# Mutating a helical minibinder against MsrA

The target was peptide methionine sulfoxide reductase MsrA, an enzyme that repairs oxidized methionine in proteins.

Target sequence: MEKATFAAGCFWGVQVKFARLDGVISTQVGFTGGHKENPTYEEVCSDETGHAEAVEVTFDPEKISYEQLLDVFWSIGKGVDVGSQYRSAIFYHSEEQKKLAEKSKPPLAVTKIVPASTFWRAEEYHQEYYKKTGRCGC

Starting binder, 74 residues: DRDDEYDFDREQLEDLIFEFLDFIKRFQRFVEKADKKDDLDDSTKEKIPRYRRLIVKKFKNLEKFLKIIIEYAQ

A model of the two together, with the target as the first chain:
Amino acid sequence: MEKATFAAGCFWGVQVKFARLDGVISTQVGFTGGHKENPTYEEVCSDETGHAEAVEVTFDPEKISYEQLLDVFWSIGKGVDVGSQYRSAIFYHSEEQKKLAEKSKPPLAVTKIVPASTFWRAEEYHQEYYKKTGRCGC
Amino acid sequence: DRDDEYDFDREQLEDLIFEFLDFIKRFQRFVEKADKKDDLDDSTKEKIPRYRRLIVKKFKNLEKFLKIIIEYAQ
């Protein structure tokens, strides 16, 4: 099993896009890329922690490739420029992921491609929010 | 295609609107519970101004997103 971490705006909708893919074993939503340890959602919303909202995807590389996950990521687009919380970023877990992400990046994309760091799982009510509330964000 | 770009922006806008409405609902539930108490503890009193600041922040996020959409359409 392998992990991939993506930030592409509000993680409620982003989680749906990855969780439904065949070969994705699990997903979680959380905060990463910033400096505050053990951040709360409220702290991240201040945009003072440096964290982005992100989805961590655990996948079976024999069933779905990292390149296929990247195709899904780029279909979500640029992120929302309303604060660092909603920024577009790829957090790579290996040099291979870095190379593939850089190769896949569209010429005008502003997405940051950076090393993965500590992933702080968001509060449980954020996990699978649209599935639990019966609303599809797609 | 412009239709594909519009659908993407609509989904992101919907996510932000839902996030705002969910936060309002949580605040309303918090206020209702506080109103049923004759004596509020310090933890409860501290949460009211935090919720107020977060509501304002979420509204400002929506405003920024709407400005981006308007500029794109022009």
């Amino acid at each position: 099993m392998e992990k991939a971490t993506f930030a592409a705006g509000c993680f409620w909708g982003v989680q749906v896009k990855f969780a439904r893919l065949d070969g994705v074993i699990s997903t979680q939503v959380g905060f990463t890329g910033g400096h505050k340890e053990n951040p709360t959602y409220e702290e991240v919303c201040s945009d003072e922690t440096g964290h982005a909202e992100a989805v961590e995807v655990t996948f079976d590389p024999e069933k779905i490739s990292y390149e296929q996950l990247l195709d899904v990521f780029w279909s979500i687009g640029k992120g929302v420029d309303v604060g660092s919380q909603y920024r577009s970023a790829i957090f790579y877990h290996s040099e291979e992921q870095k190379k593939l992400a850089e190769k896949s990046k569209p010429p005008l994309a502003v997405t940051k491609i950076v090393p993965a760091s500590t992933f702080w799982r968001a509060e449980e009510y954020h996990q699978e929010y649209y599935k639990k509330t019966g609303r599809c964000g797609c | 295609d412009r239709d594909d770009e519009y659908d993407f922006d609509r989904e992101q806008l919907e996510d932000l609107i839902f996030e705002f409405l969910d936060f309002i609902k949580r605040f309303q539930r918090f206020v209702e519970k506080a109103d049923k108490k004759d004596d509020l503890d310090d933890s409860t009193k501290e949460k009211i101004p935090r919720y107020r600041r977060l509501i304002v922040k979420k509204f400002k996020n929506l405003e920024k997103f709407l400005k981006i959409i308007i500029e794109y359409a022009q």

The site on the target took in Cys10, Trp12 and Lys17, the stretches from Tyr41 to Glu48 and Ser75 to Tyr86, and Tyr125, Tyr129, Tyr130 and Arg135. Two binder helices faced it. All structures and effects on binding here are a prediction model's estimates, not measurements.

Each trial mutated the best design so far, called the incumbent, and was compared with it.

## Trial 1: E11W/R26F

E11W/R26F was predicted to be severely damaging. In the binder's first helix, Glu11 had formed a salt bridge with target Lys17, and Arg26 had rested against target Tyr125. The variant could not be placed confidently. Losing the charge pair may have mattered, but either aromatic substitution could have been responsible.

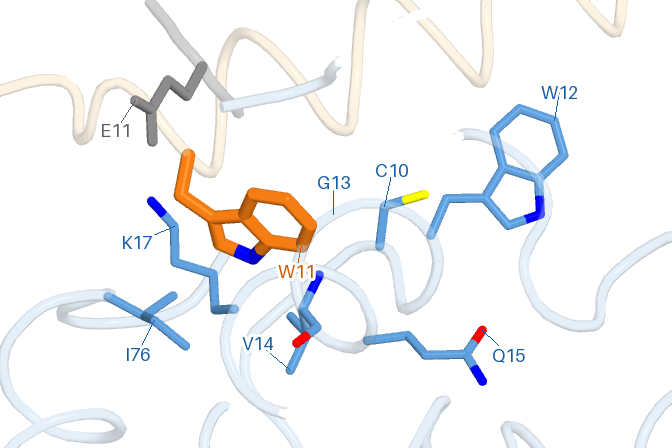
E11W laid onto the earlier pose near target Lys17, with the old side chain gray, the new one orange and target residues blue. Here and below, any dashes link polar atoms that lie close in one sampled model; the discussion ignores those that don't recur across predictions.

## Trial 2: F8L/F18L

F8L/F18L was predicted to be tolerated, with no clear gain, so the incumbent stayed. Binder Phe8 had lain against target Ile76 and Gly77, while Leu8 met Ser75 and Ile76. Leu18 kept the phenylalanine's contacts with target Tyr130 and Arg135. Neither position appeared to need an aromatic ring.

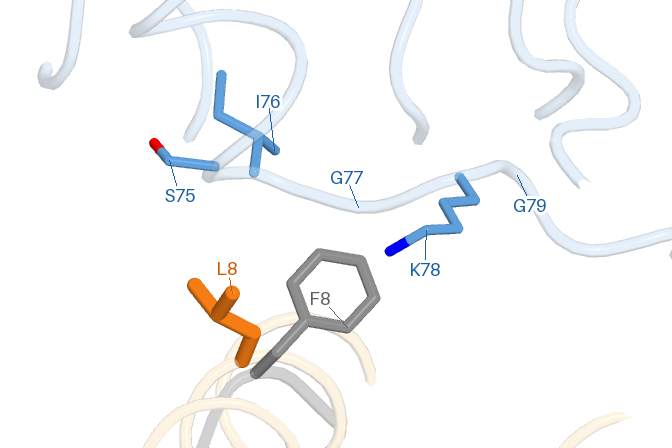
F8L beside target Ser75, Ile76 and Gly77.

## Trial 3: D22L/F65H

With D22L/F65H, the modelled interface deteriorated sharply. Binder Asp22 had touched target Trp12 and hydrogen-bonded to Tyr129, while Phe65, in the second helix, had covered target Val80. No reliable pose emerged. Leucine cannot make that hydrogen bond, and histidine is a more polar partner for valine, so both mutations were suspect.

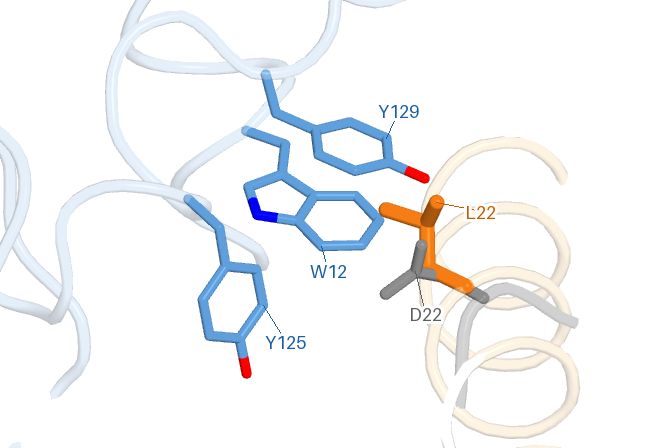
D22L overlaid on the earlier pose, with target Trp12, Tyr125 and Tyr129.

## Trial 4: D15E/E19H

D15E/E19H was inferior by the score. Binder Asp15 had contacted target Cys10 and hydrogen-bonded to Tyr130. Binder Glu19 had lain against target Trp12 and hydrogen-bonded to Tyr41 and Tyr86, despite the nearby like charge of target Glu53. The new pose was uncertain, but lengthening one acid and replacing the other could have upset these bonds.

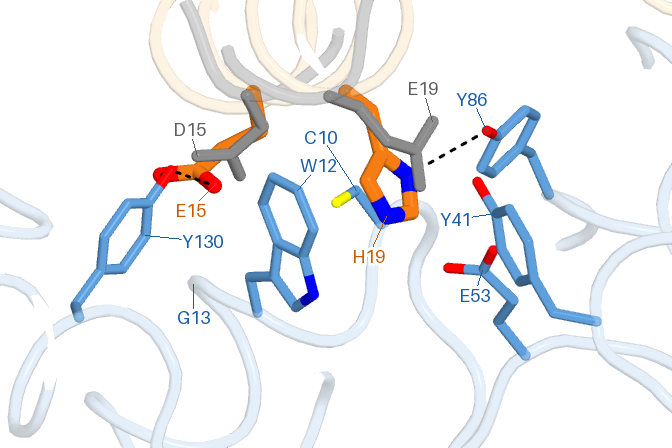
D15E/E19H among target Cys10, Trp12, Tyr41, Tyr86 and Tyr130.

## Trial 5: E11Y/E19H

The modelled interface deteriorated under E11Y/E19H. Tyrosine removed the charge that had paired with target Lys17, and histidine replaced the carboxylate that had linked target Tyr41 and Tyr86. With no trustworthy pose, the new contacts were unknown. This second setback cast suspicion on His19 without isolating it.

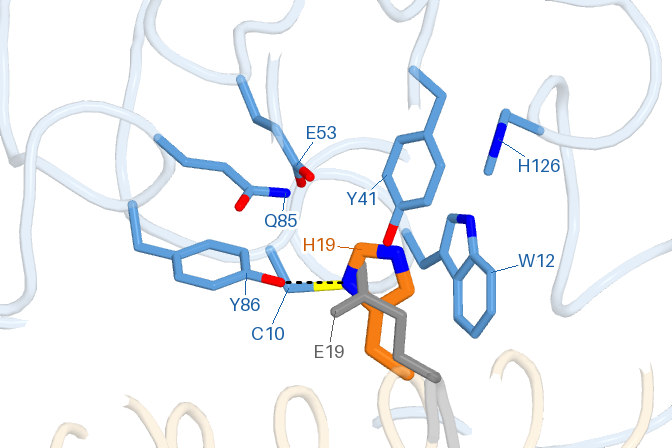
E19H near target Trp12, Tyr41, Glu53 and Tyr86.

## Trial 6: F8P/K64R

F8P/K64R left the score essentially level and was not carried forward. Pro8 only grazed target Ser75 and Ile76, giving up the phenylalanine's packing. Arg64 lay against target Val82, as the lysine had, and added a hydrogen bond to its backbone. Either both changes mattered little or they offset each other.

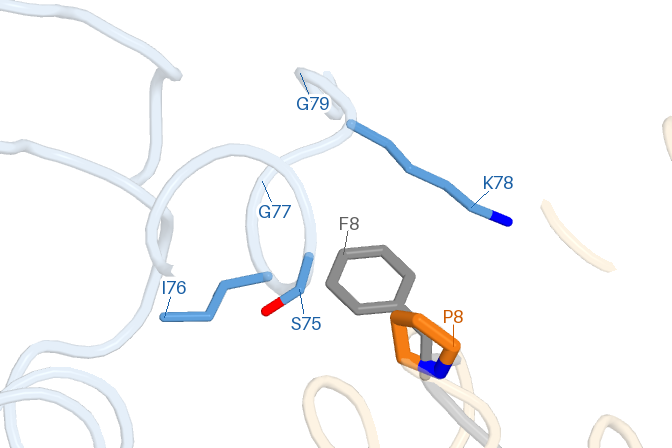
F8P beside target Ser75, Ile76 and Gly77.

## Trial 7: L16V/D22V

L16V/D22V was far inferior by the score. Binder Leu16 had packed against target Tyr86, and Asp22 had hydrogen-bonded to Tyr129. The model found no dependable arrangement for the variant. Valine has less reach than leucine, offers no side-chain hydrogen bond and suits helices relatively poorly, any of which might have contributed.

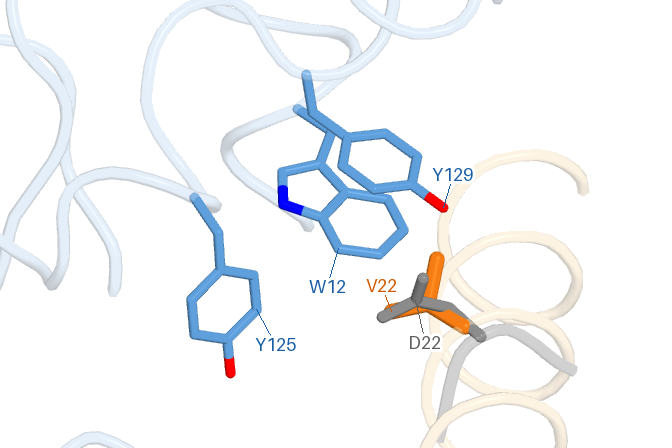
D22V superimposed on the earlier pose, near target Trp12, Tyr125 and Tyr129.

## Trial 8: F8I/E19S

The pair F8I/E19S was predicted to be highly damaging. The variant's placement was unresolved, but serine is probably too short to reproduce Glu19's bonds to target Tyr41 and Tyr86. Position 8, beside target Ile76, had already accepted leucine and proline in other pairs, making E19S the likelier cause.

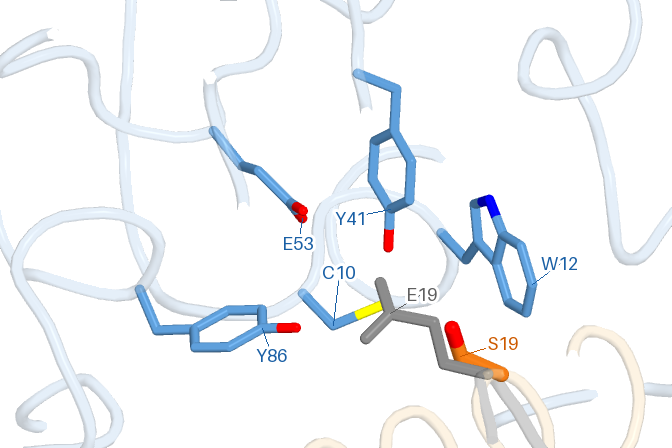
E19S laid onto the earlier pose, among target Trp12, Tyr41 and Tyr86.

## Trial 9: E11Y/L16A

E11Y/L16A made the modelled interface deteriorate greatly. Tyr11 could not replace the salt bridge to target Lys17, and Ala16 lacked most of the side chain that had reached target Tyr86. No convincing pose was available to check either effect. Together with trial 7, this suggested, without proving, that position 16 needed leucine's bulk.

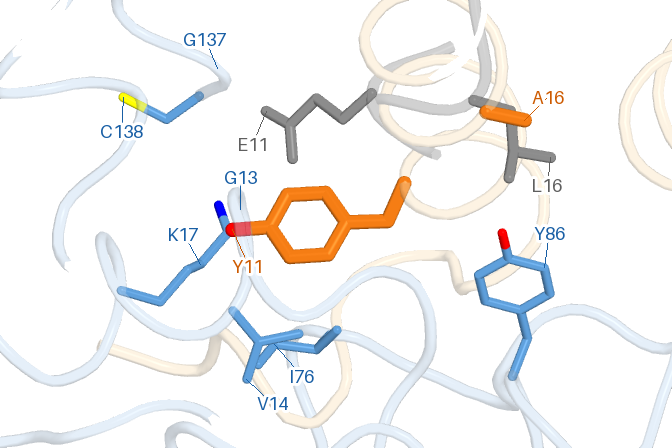
E11Y/L16A overlaid on the earlier pose, with target Lys17, Ile76 and Tyr86.

## Trial 10: N61I/L66K

N61I/L66K was predicted to be damaging. Binder Asn61 had touched target Val82, whereas Leu66 had made no lasting contact with the target. The variant's pose was unreliable, so contacts could not explain the result. If Leu66 helped hold the binder's helices together, a charged lysine might have disturbed the fold.

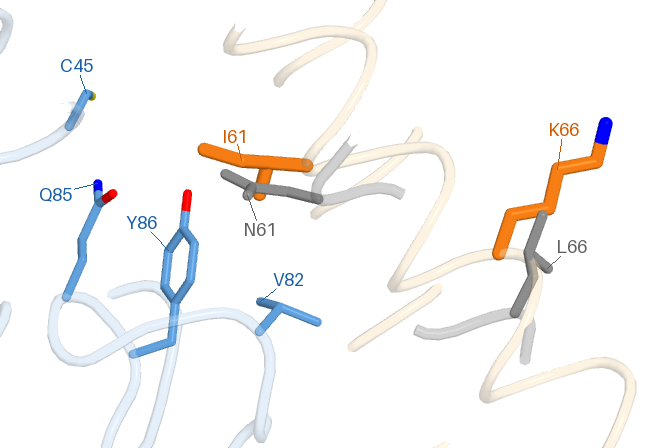
N61I/L66K superimposed on the earlier pose, with target Val82, Gln85 and Tyr86.

## Trial 11: L54I/F65M

With L54I/F65M, the modelled interface improved, and the variant became the incumbent. Binder Leu54 had touched target Glu42, and Ile54 also reached Cys45. Met65 preserved the phenylalanine's contact with target Val80.

Elsewhere, binder Glu19 gained packing against target Tyr41, Asp22 against Tyr125, and Tyr51 against Glu42, while binder Lys58 and Ile68 lost packing. Reshaping these hydrophobic side chains may have let the helices settle better, though neither mutation could be credited alone.

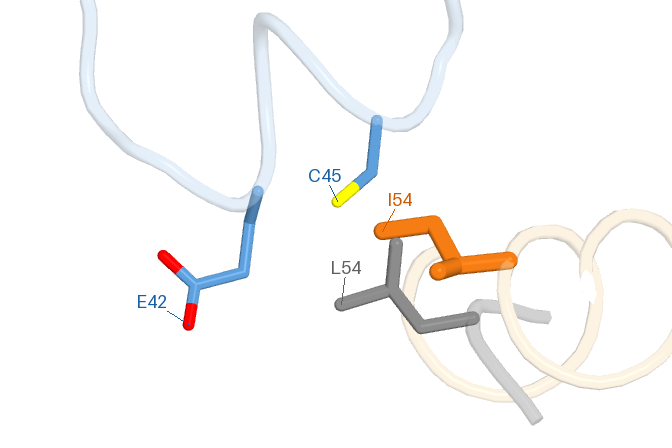
L54I beside target Glu42 and Cys45.

## Trial 12: E11D/R50K

Against the new incumbent, E11D/R50K was inferior by the score. Asp11 retained the salt bridge to target Lys17, while Lys50 lost the arginine's marginal contact with target Glu43. Binder Glu19 also lost its packing on target Tyr41, Tyr51 its contact with Glu42, and Lys64 a salt bridge to Asp81. Preserving both charges was not enough, perhaps because the shorter side chains shifted the fit.

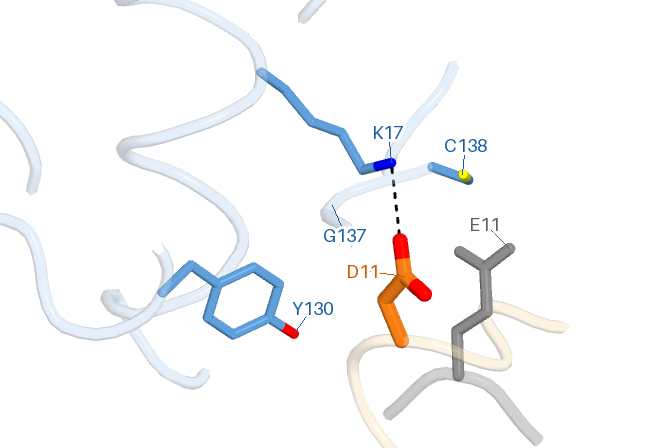
E11D near target Lys17 and Tyr130.

## Trial 13: E14R/K47R

E14R/K47R was predicted to be advantageous, and both mutations were carried forward. Neither original residue had touched the target consistently. Arg14 now brushed target Tyr130, Cys136 and Cys138, while binder Arg47 packed against target Glu42 and formed a salt bridge with it.

Binder Arg26 lost its own bridge to Glu42, but Arg50 gained packing there, binder Arg53 paired with target Glu48, and Asp15 bonded to the backbone of target Gly13. Better pairing with the acidic patch plausibly helped.

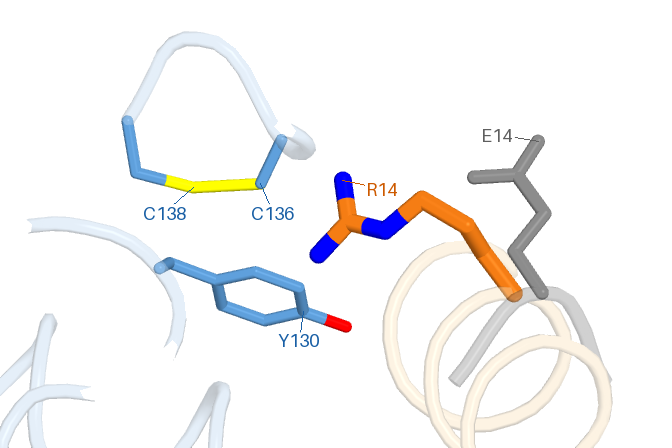
E14R beside target Tyr130, Cys136 and Cys138.

## Trial 14: E19I/R53H

The modelled interface deteriorated markedly with E19I/R53H. Binder Glu19 had contacted target Cys10, Trp12, Tyr41 and Tyr86, hydrogen-bonding to both tyrosines, whereas Ile19 kept only Trp12. Binder His53 merely skimmed target Ser46, giving up the arginine's salt bridge with Glu48. Removing the like charge near target Glu53 apparently did not make up for these losses.

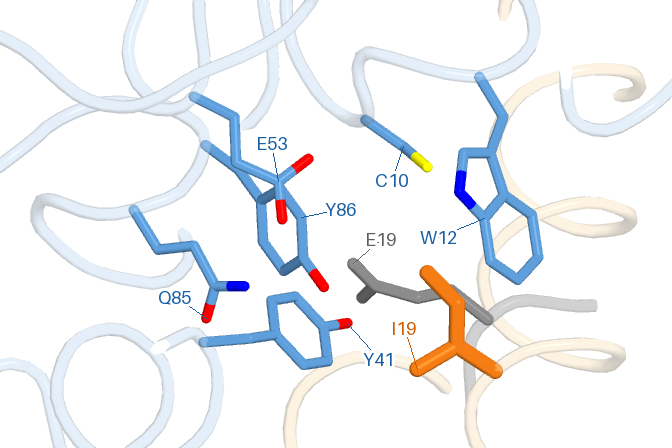
E19I among target Cys10, Trp12, Tyr41, Glu53 and Tyr86.

## Trial 15: I54Y/K57R

By the score, I54Y/K57R was greatly inferior. Binder Ile54 had nestled against target Glu42, Cys45 and Ser46, while Lys57 had only lightly touched Ser46 and Asp47. The variant had no credible pose. Tyrosine may have been too large for a space that accepted leucine and isoleucine, although Arg57 could not be excluded as a cause.

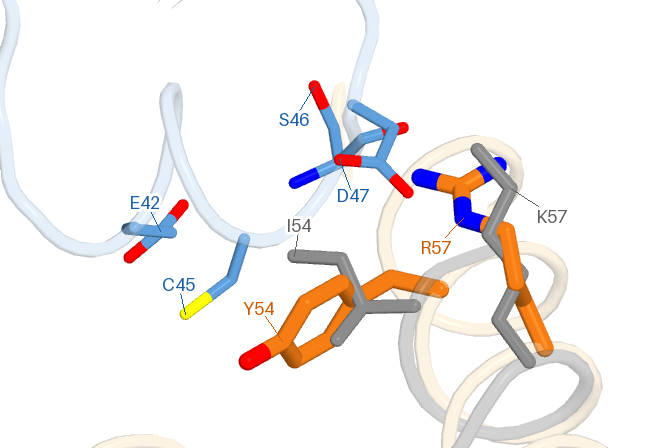
I54Y/K57R laid onto the earlier pose, near target Glu42, Cys45, Ser46 and Asp47.

## Trial 16: F8A/N61I

F8A/N61I was superior by the score and replaced the incumbent. Binder Phe8 had by then only grazed target Gly79 and Val80, and alanine made similarly faint contact around Ile76. Ile61 traded the asparagine's hydrogen bond to the backbone of target Val82 for broader packing across Val80, Val82 and Tyr86, a patch well suited to a hydrophobic side chain.

Binder Gln12 gained a bond to the backbone of target Ala8, and Lys57 packed against target Asp47, while Asp15 lost its bond to Gly13 and Arg47 its packing on Glu42. The result pointed to L66K as the problem in trial 10, although the surrounding design had also changed.

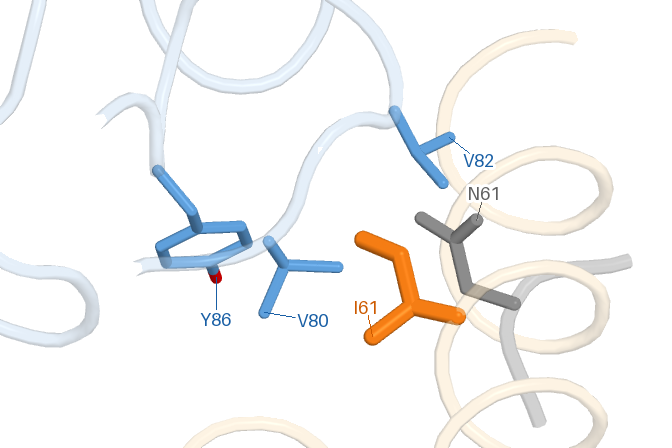
N61I beside target Val80, Val82 and Tyr86.

## What the target wants from a binder

The best design came from trial 16 and carried F8A/E14R/K47R/L54I/N61I/F65M. It was far superior to the start by the score, with a confidently predicted interface.

Final binder: DRDDEYDADREQLRDLIFEFLDFIKRFQRFVEKADKKDDLDDSTKERIPRYRRIIVKKFKILEKMLKIIIEYAQ

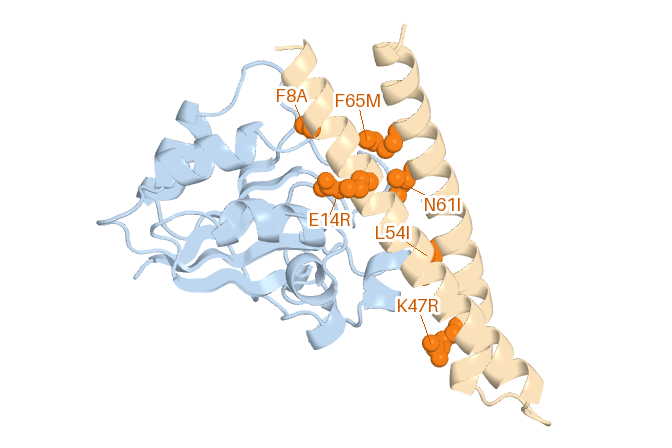
The whole final complex, with the target pale blue, the binder pale orange and side chains that differ from the start as orange spheres.

On the binder's first helix, the predictions favor keeping acids that reach specific target partners: Glu11 for Lys17, Asp15 for Tyr130, Glu19 for Tyr41 and Tyr86, and Asp22 beside Trp12, its hydrogen bond finally going to Tyr125. They also favor leucine at position 16, against target Tyr86. Position 18 accepted phenylalanine or leucine, and position 8 needed little bulk.

On the second helix, they favor medium-sized hydrophobic residues: Ile54 against target Cys45 and Ser46, and Ile61 and Met65 by the patch around target Val80. Basic side chains suit the target's acidic edge, with binder Arg47, Arg50 and Arg53 pairing with Glu42 and Glu48, and binder Lys57 with target Asp47.

The predictions argue against replacing the first helix's interface acids, shrinking Leu16, putting a large ring at position 54 or adding a charge at position 66. Because every mutation was tested in a pair, these single-position preferences remain inferences.